A guided walk through computed binder candidates for a family 19 glycoside hydrolase

The most distinctive residue of this site is an aspartate on a loop of the target, a glycoside hydrolase family 19 protein from Burkholderiales. A second aspartate, on a helix, lies close enough for one binder side chain to reach both, giving a negatively charged patch. Around it are several arginines, a lysine and some small greasy surfaces. The structures and binding effects described here are plausible, but all are computed predictions, not measurements.

Target sequence: MGFALTLDHLLASGVPPTLAKRMVDPLRAACALHAIDTKGRLAAFLGQAIVESSGFVRLDEVLTYSSAQRILDLFPSRVKTLAQAQSLVRKPVAFANCVYAGKNGNGDEASGDGYRFHGRGIFQLTGRAWYERAGRELGRPYLEQPDLLLQPSDACLSAAWYWKVCGCNELADARQLDAITKAINGPAMDQAARRRTEANEMLAILNTTTDTA

Starting binder sequence: MIREVFNEVFEEYEEGMPREELKELLREKAEEHGVELSEKRLDKILNSLIKFLSEGVDSMNIANLDDGSVLIVYYPKNGEESYEIIDHEEIDNQ

Co-folded model of the target and the binder:
């Protein structure tokens, strides 16, 4: 039987108590299902998950922006003028359909796929193709019910699935924390130092607590 | 879902809308989506919406939690996100 996450582990890591209580059982189940069941694997996984989700506060992608200039700055390849950006302020459906048209297997702007399959879950599953693949491989109806990925069970299940698809258990066993960050976050490796710190702090937490029933 | 309620409120929101008019719009959209809101929760959610509409908040998300609570996350232009959880109230009208 592998090593399992407890509520005390999440509380010690600084996850807000209300969110820790909601997430611990789904995290434990998803980790067990995908063999994230050693201290090293679990610490590395949680280091990524905590940073990606801001301590499990963020499971849904931010689509509601209050500033046209902010939209221009963030999405210059898709939003070219201030007038265009202004039309997207506080309009998350139009915004997502504009900026995610044609990405990751999405149809065009008129299809509505950009909003329908926006980023959801701990690792922000994004796009029709990823929703279809995760749904098929996990036996879950994500194409028909994309908001399932906002629920703790499916948010954790899809995160552990993506972690396994990326080969991150083997990277964790080899202590390749930056390779994991590149696999999860991509070439940008956003907040790589923070992800390393979170993983190392989680490992220390796991090493100082007893594994009792 | 409360997220869809917010989306539709934003479709009809006009700058300078009085608080009571915005409250009625929020109530109307909640009813259209089958989202039951006590007056207490409606006021709390309205306060959160007004906070976002102030110029101090860059972006926001709102979502239902599995126990019926509402999670609202605020992303400032600079600095770390903040959040609040509006606890559920049992809908006990029977």
């Amino acid at each position: 039987m592998g090593f399992a996450l407890t509520l005390d582990h999440l509380l010690a890591s600084g996850v807000p108590p209300t969110l820790a209580k909601r997430m611990v059982d789904p995290l434990r189940a998803a980790c067990a299902l995908h063999a994230i069941d050693t201290k090293g694997r679990l610490a590395a996984f949680l280091g990524q998950a905590i940073v990606e989700s801001s301590g499990f506060v963020r499971l849904d992608e931010v689509l509601t922006y209050s500033s046209a200039q902010r939209i221009l700055d963030l999405f210059p390849s898709r939003v070219k003028t201030l007038a265009q950006a202004q039309s997207l302020v506080r309009k998350p459906v139009a915004f997502a359909n504009c900026v995610y048209a044609g990405k990751n297997g999405n149809g065009d702007e008129a299809s509505g796929d950009g909003y329908r399959f926006h980023g959801r879950g701990i690792f922000q599953l994004t796009g029709r193709a990823w929703y279809e693949r995760a749904g098929r491989e996990l036996g879950r109806p994500y194409l028909e019910q994309p908001d399932l990925l906002l629920q703790p069970s499916d948010a954790c299940l899809s995160a552990a699935w993506y972690w396994k698809v990326c080969g991150c258990n083997e990277l964790a066993d080899a202590r390749q924390l930056d390779a994991i960050t590149k696999a999860i976050n991509g070439p940008a490796m956003d907040q790589a130092a923070r992800r390393r710190t979170e993983a190392n702090e989680m490992l220390a937490i796991l090493n100082t607590t007893t594994d009792t029933a | 879902m409360i997220r869809e309620v917010f989306n539709e409120v934003f479709e009809e929101y006009e700058e300078g809308m009085p608080r009571e008019e915005l409250k009625e719009l929020l109530r109307e959209k909640a009813e259209e989506h089958g989202v039951e809101l006590s007056e207490k929760r409606l006021d709390k959610i309205l306060n959160s919406l007004i906070k976002f509409l102030s110029e101090g908040v860059d972006s926001m998300n709102i979502a239902n939690l599995d126990d019926g609570s509402v999670l609202i996350v605020y992303y400032p232009k600079n600095g770390e996100e903040s959040y609040e959880i509006i606890d559920h109230e049992e809908i006990d009208n029977q």

The two aspartates are the target's Asp60 and Asp147. The binder, a 94-residue minibinder, approached them with helix 1, while its strand 1 ran beside target residues 64 to 66. Each candidate below was built on the reference, meaning the best design so far, which at first was the starting binder.

The first candidate carried Glu11His, Leu53Phe and Val73Asp. The predicted outcome of these mutations was a large loss of binding to the target, and the reference stayed unchanged. In the reference, Glu11 on helix 1 paired with the target's Lys91, Leu53 on helix 3 lay against Arg90, and Val73 on strand 2 met the target's Val57. The model could not place the new side chains reliably. A charged Asp73 probably suited greasy Val57 poorly, but the three changes cannot be separated.

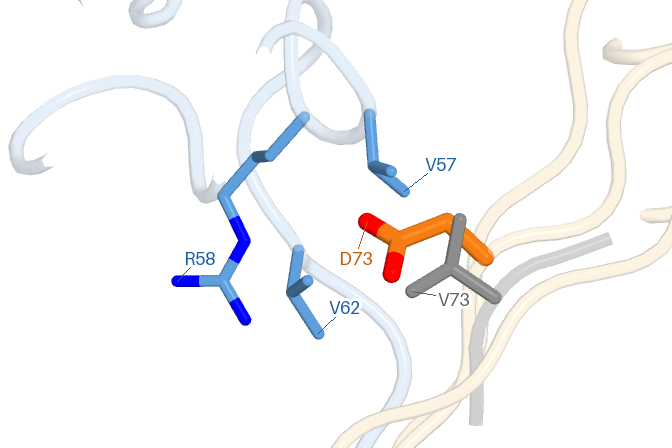
Val73Asp near the target's Val57, Arg58 and Val62, with the old side chain gray, the new one orange and the target's residues blue. Each close-up shows one of several predicted models, with close polar atoms joined by dashes; only those that persist from model to model count as bonds in the text.

The next candidate combined Leu53Ala, Met60Pro and Ile85Arg. Engineered into the reference, these mutations were predicted to loosen binding greatly, and they were dropped. Leu53 had covered Arg90, Met60 on strand 1 had shared backbone hydrogen bonds with Thr64, and Ile85 on strand 3 had rested on Thr18. No dependable new contacts could be read. Proline lacks a backbone N–H, which may have disturbed the strand, though the other mutations could also have contributed.

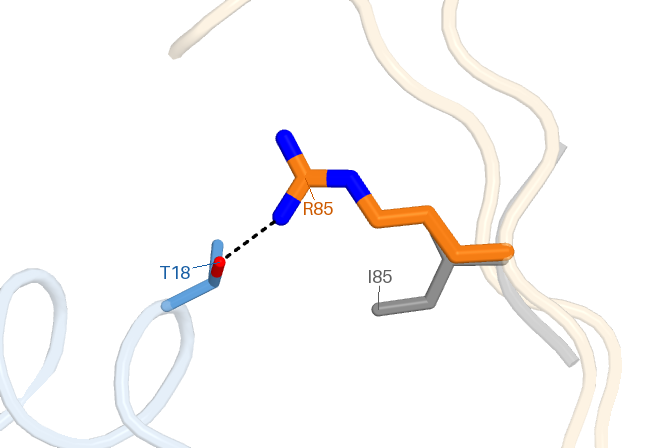
Ile85Arg beside the target's Thr18.

Tyr83His was tried alone. Following this mutation, the binder was predicted to bind about as strongly as before, and the reference was kept. Residue 83, on strand 3, touched the target's Pro16 and Val57 both before and after. Histidine is also a flat aromatic, which may be why it served as well here.

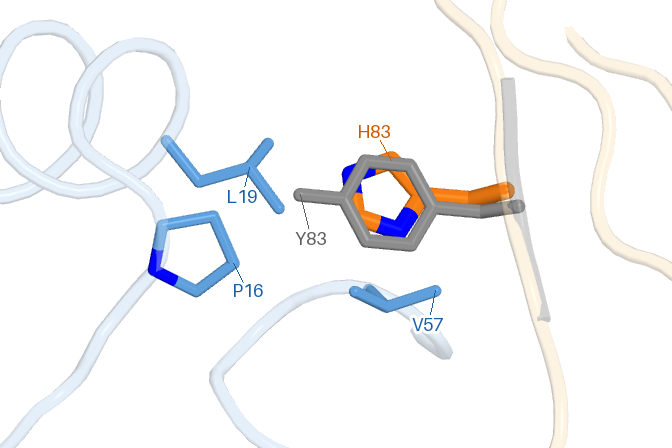
Tyr83His near the target's Pro16, Leu19 and Val57.

Asp58Gln, Tyr75Trp and Glu81Ser came together. Predicted affinity after them stood below that of the reference, which did not change. Asp58, on strand 1, kept its backbone hydrogen bonds to Ser66 when it became glutamine, but its salt bridge with the target's Arg70 was gone. Trp75 still covered Arg58 and Val62, while Ser81 lost the hydrogen bond Glu81 had made to Ser54. The neutral glutamine's inability to pair with Arg70 may explain part of the loss.

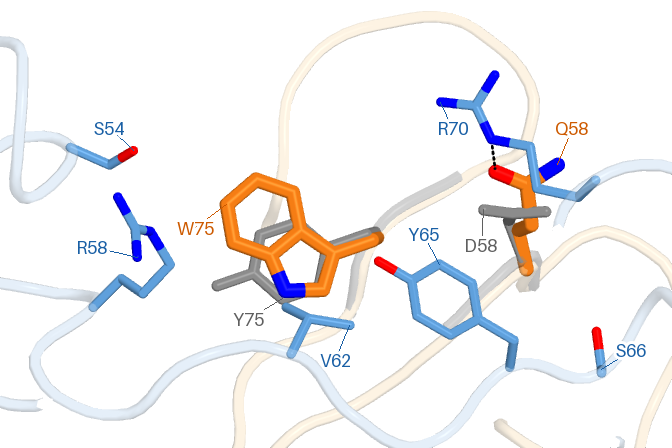
Asp58Gln and Tyr75Trp among the target's Ser54, Arg58, Val62, Tyr65, Ser66 and Arg70.

Another candidate held Arg3Tyr, Glu11Lys, Glu81Met and Tyr83Met. The predicted outcome was a large loss of binding to the target, and none was kept. Arg3, on helix 1, had formed salt bridges with Asp60 and Asp147 and a hydrogen bond to Tyr115, despite the nearby like charge of Arg120. The new arrangement was too uncertain to interpret. Tyrosine cannot replace arginine's positive charge, and Lys11 would face the target's Lys91; either could have hurt.

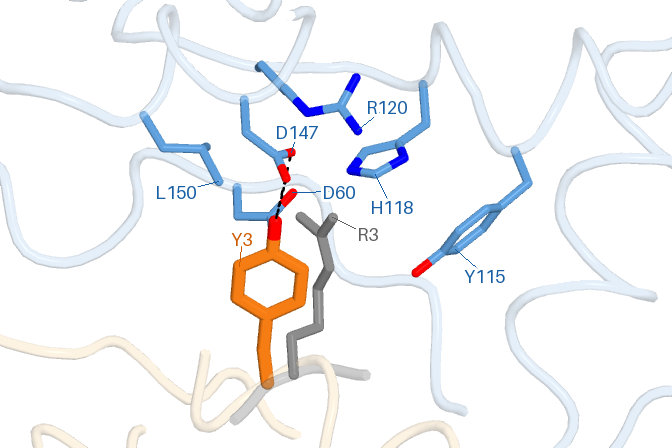
Arg3Tyr near the target's Asp60, Tyr115, His118, Arg120, Asp147 and Leu150.

Ala63Ile was a single mutation. Engineered into the reference, it was predicted to tighten binding, and it was carried forward. Ala63, on strand 1, had made no steady contact; Ile63 reached the target's Leu59 and Asp60. Nearby, Asn64 gained a backbone hydrogen bond to Gln151, while Glu4 lost one to Tyr115. The larger greasy side chain probably helped by covering surface that alanine left open.

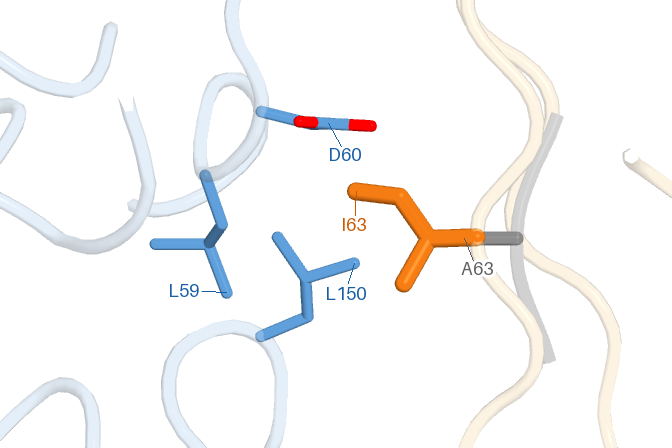
Ala63Ile near the target's Leu59, Asp60 and Leu150.

With Ile63 in place, Glu11Arg, Leu53Gln, Leu65Pro and Ser69Ala were tried together. Following these mutations, the binder was predicted to bind far more weakly, and the reference stood. Leu53 had covered Arg90; the other three had made only light contact, Glu11 with Lys91, Leu65 with Arg22 and Gln151, and Ser69 with Arg22. The modelled interface became unreliable. Arg11 would bring like charge towards Lys91, one possible contributor among four.

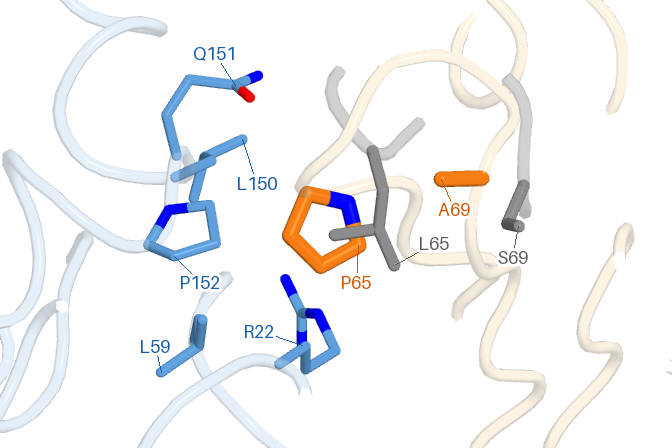
Leu65Pro and Ser69Ala near the target's Arg22, Leu59, Leu150, Gln151 and Pro152.

Arg3Met, Glu4Gly, Glu81Gln and Ile85Asn formed the next candidate. Its predicted affinity stood far below that of the reference, so all four were set aside. Arg3 had bridged Asp60 and Asp147, Glu4 had sat uneasily near the like-charged Asp147, Glu81 had bonded to Ser54, and Ile85 had rested on Thr18. None of the replacements could be placed with confidence. Uncharged Met3 could not pair with the aspartates, a likely but unisolated cost.

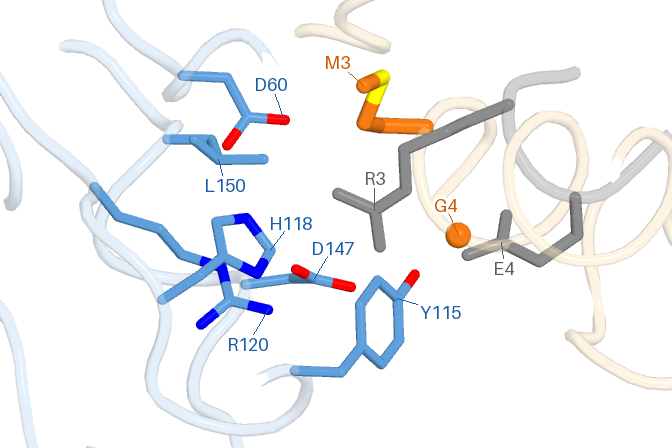
Arg3Met and Glu4Gly near the target's Asp60, Tyr115, His118, Arg120, Asp147 and Leu150.

Leu65Tyr was tested alone. Its predicted outcome was a gain in binding to the target, and Tyr65 joined the reference. On strand 1, Leu65 had only grazed Arg22 and Gln151; Tyr65 lay firmly against the target's Arg22 and Pro152. Its larger aromatic ring plausibly gave these two residues better cover.

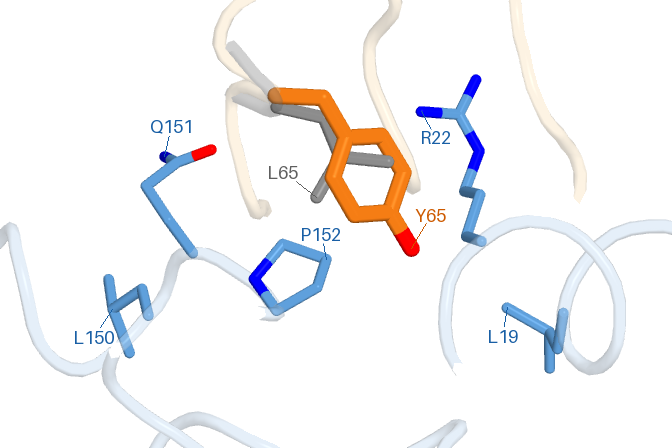
Leu65Tyr near the target's Leu19, Arg22, Leu150, Gln151 and Pro152.

Met60Leu, Tyr65Ser and Val73Ile followed. Engineered into the reference, they were predicted to loosen binding greatly, and were rejected. Leu60 kept the backbone pairing with Thr64 but not the side-chain contact, Ser65 only skimmed Arg22 and Gln151, and Ile73 lost steady contact with Val57. Binder residues Val70 and Ile72 found new contacts, yet Phe52 and Leu53 lost some of theirs. Serine is probably too small to replace Tyr65, though the mutations were not separated.

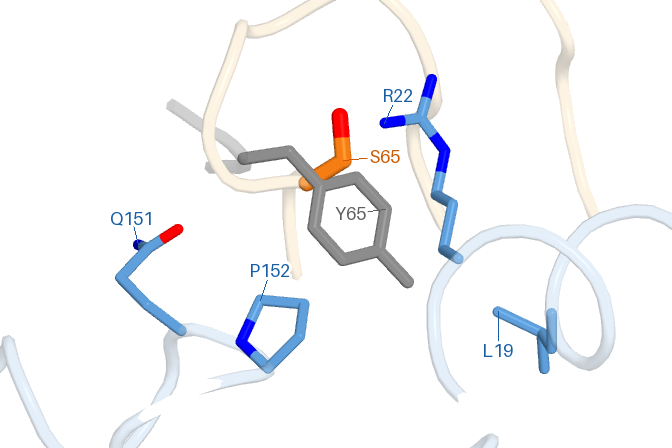
Tyr65Ser near the target's Leu19, Arg22, Gln151 and Pro152.

Arg3Glu was a single mutation. Following it, the binder was predicted to bind more weakly, and Arg3 was retained. Both salt bridges, to Asp60 and Asp147, vanished, Glu3 made no steady contact, and neighbouring Asn7 lost its hydrogen bond to Tyr115. The likely reason is charge: glutamate would be repelled by the two aspartates that arginine attracts.

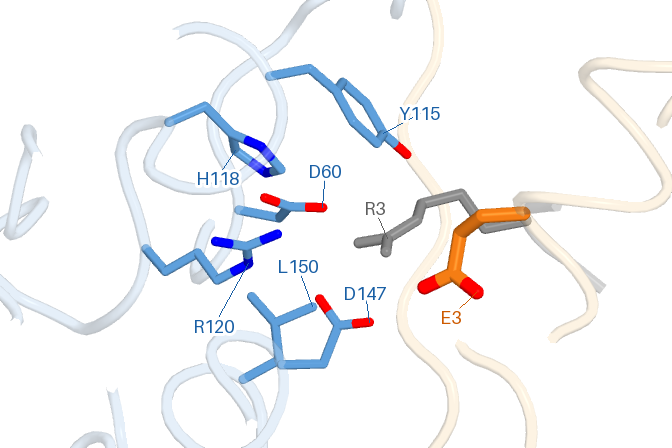
Arg3Glu near the target's Asp60, Tyr115, His118, Arg120, Asp147 and Leu150.

Phe10Gln, Ile62His, Leu71Tyr and Tyr75Asp were combined. Predicted affinity stood far below that of the reference, which was unchanged. Phe10, on helix 1, had covered Thr64 and Arg90; Gln10 barely met them. His62 changed little. Tyr71 gained contact with Leu19 and Arg22, and Asp75 formed a salt bridge with Arg58 but left Val62 uncovered. Swapping aromatic rings for smaller polar groups at 10 and 75 may have cost more than the new contacts returned.

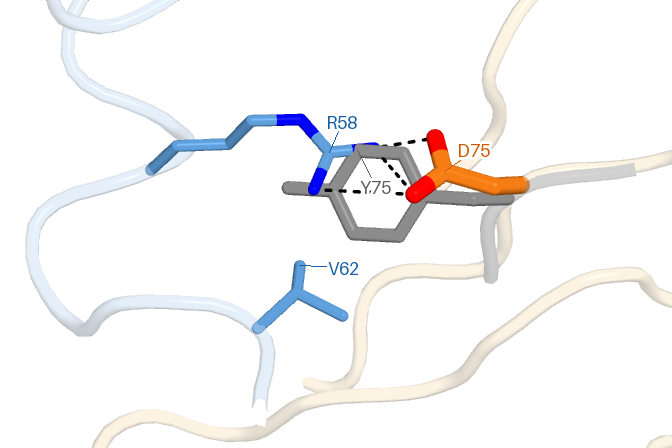
Tyr75Asp near the target's Arg58 and Val62.

Asn7Ile, Glu11Asp and Asn64Asp came next. The predicted outcome was a gain in binding to the target, and all three were carried forward. On helix 1, Ile7 kept contact with Pro92 but gave up the hydrogen bond to Tyr115, while Asp11 formed a salt bridge with Lys91. Residue 64 kept its backbone bond to Gln151. A greasy side chain plausibly suits Pro92 better than asparagine, but the gain belongs to the trio.

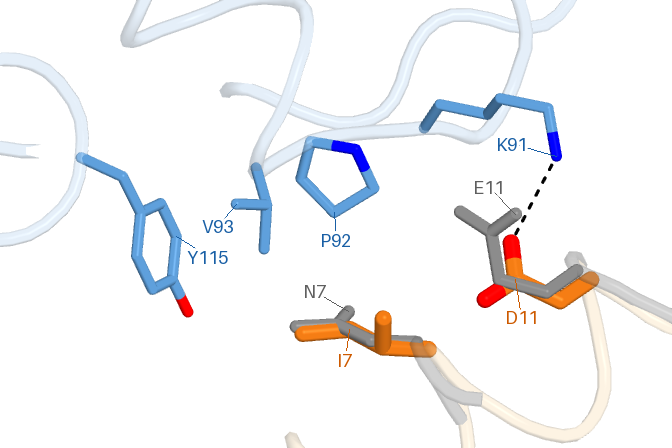
Asn7Ile and Glu11Asp near the target's Lys91, Pro92, Val93 and Tyr115.

Ile50Val, Lys51Arg, Val57Lys and Asn61Ser were then introduced. Engineered into the reference, they were predicted to tighten binding, and all four were kept. Residues 50 and 51, on helix 3, touched nothing steadily before or after. The binder's Lys57 kept the backbone bond to Ser66, while Ser61 lost Asn61's hydrogen bond to the backbone of Asp60 and its contact with Val62. Tyr13 and Leu53 gained contact with Arg90, but the contacts do not clearly explain the improvement.

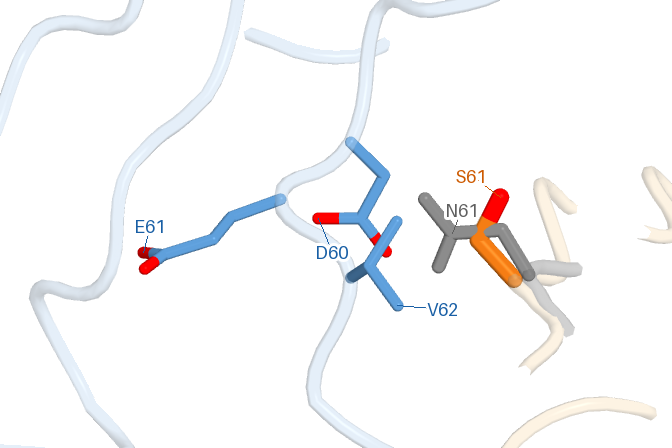
Asn61Ser near the target's Asp60, Glu61 and Val62.

Asp66Glu was tried alone. Following this mutation, the binder was predicted to bind about as strongly as before, and Asp66 stayed. This loop residue kept both its backbone hydrogen bond to Gln151 and its side-chain contact there. The two acids share a charge and differ little in size, which fits the unchanged result.

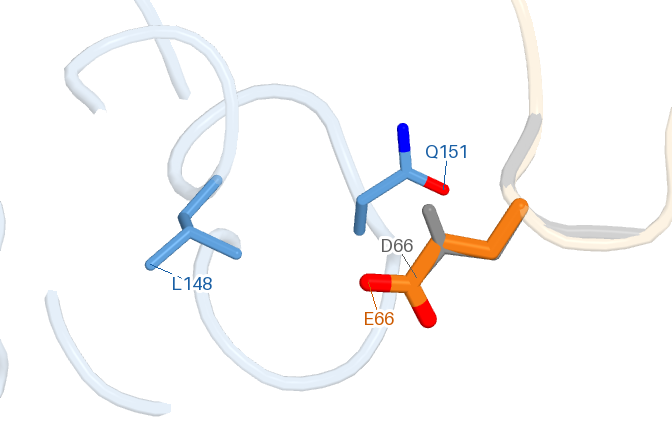
Asp66Glu near the target's Leu148 and Gln151.

Arg3Gln, Asp58Pro, Tyr65Phe and Tyr83Arg made up another candidate. Its predicted affinity stood far below that of the reference, and none was adopted. Gln3 still bonded to Asp60 and Tyr115 but lost both salt bridges. Pro58 kept the backbone bonds to Ser66 but not the salt bridge with Arg70. Phe65 held its place on Arg22 and Pro152, whereas Arg83 lost Pro16 and Val57. The lost charge pairs at 3 and 58 probably mattered, though their shares are unknown.

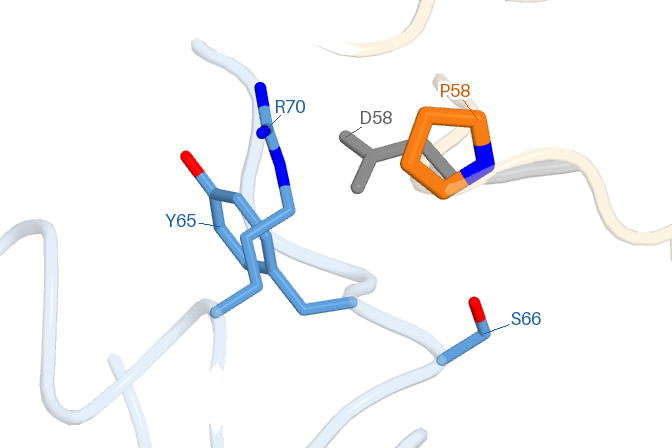
Asp58Pro near the target's Tyr65, Ser66 and Arg70.

Arg3Tyr, Met60Ile and Asp64Asn were also tried together. The predicted outcome was a large loss of binding to the target, and the reference was retained. Ile60 and Asn64 preserved the listed contacts with Thr64 and Gln151, but Tyr3 merely brushed Tyr115 and lost both aspartates. Ile7 and Tyr13 also lost some contact. The missing positive charge at 3 is the likeliest cause, though not an isolated one.

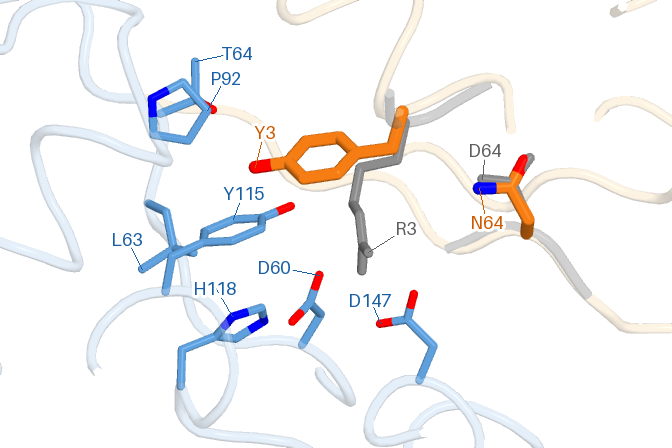
Arg3Tyr and Asp64Asn near the target's Asp60, Leu63, Thr64, Pro92, Tyr115, His118 and Asp147.

The best design overall was therefore the reference carrying Asn7Ile, Glu11Asp, Ile50Val, Lys51Arg, Val57Lys, Asn61Ser, Ala63Ile, Asn64Asp and Leu65Tyr. It was predicted to bind far more strongly than the starting binder.

Final binder sequence: MIREVFIEVFDEYEEGMPREELKELLREKAEEHGVELSEKRLDKILNSLVRFLSEGKDSMSIIDYDDGSVLIVYYPKNGEESYEIIDHEEIDNQ

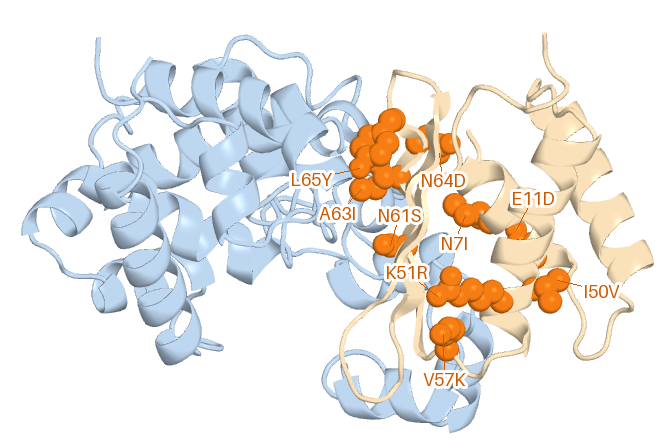
The whole final complex, with the target pale blue, the binder pale orange and the side chains that differ from the start as orange spheres.

Taken together, the predictions favor a binder that answers this target's charges and covers its greasy patches. Position 3 wants arginine, facing Asp60 and Asp147: glutamate alone weakened predicted binding, and tyrosine, methionine and glutamine appeared only in losing groups. Position 11 seems to want an acid for Lys91, since histidine, lysine and arginine all came in losing groups. Asp58 likewise looks worth keeping for Arg70, though its replacements were never tested alone.

On strand 1, the clearest lessons are isoleucine at 63, over Leu59 and Asp60, and tyrosine at 65, over Arg22 and Pro152; each helped by itself. Position 83 accepts tyrosine or histidine against Pro16 and Val57, while methionine and arginine there came only with losses. Position 66 accepts either acid. Less certainly, the predictions favor isoleucine at 7 beside Pro92, and aromatic side chains at 10 and 75. What to avoid is negative charge at position 3, and probably positive charge facing Lys91 and small or polar replacements where a broad side chain covers the target.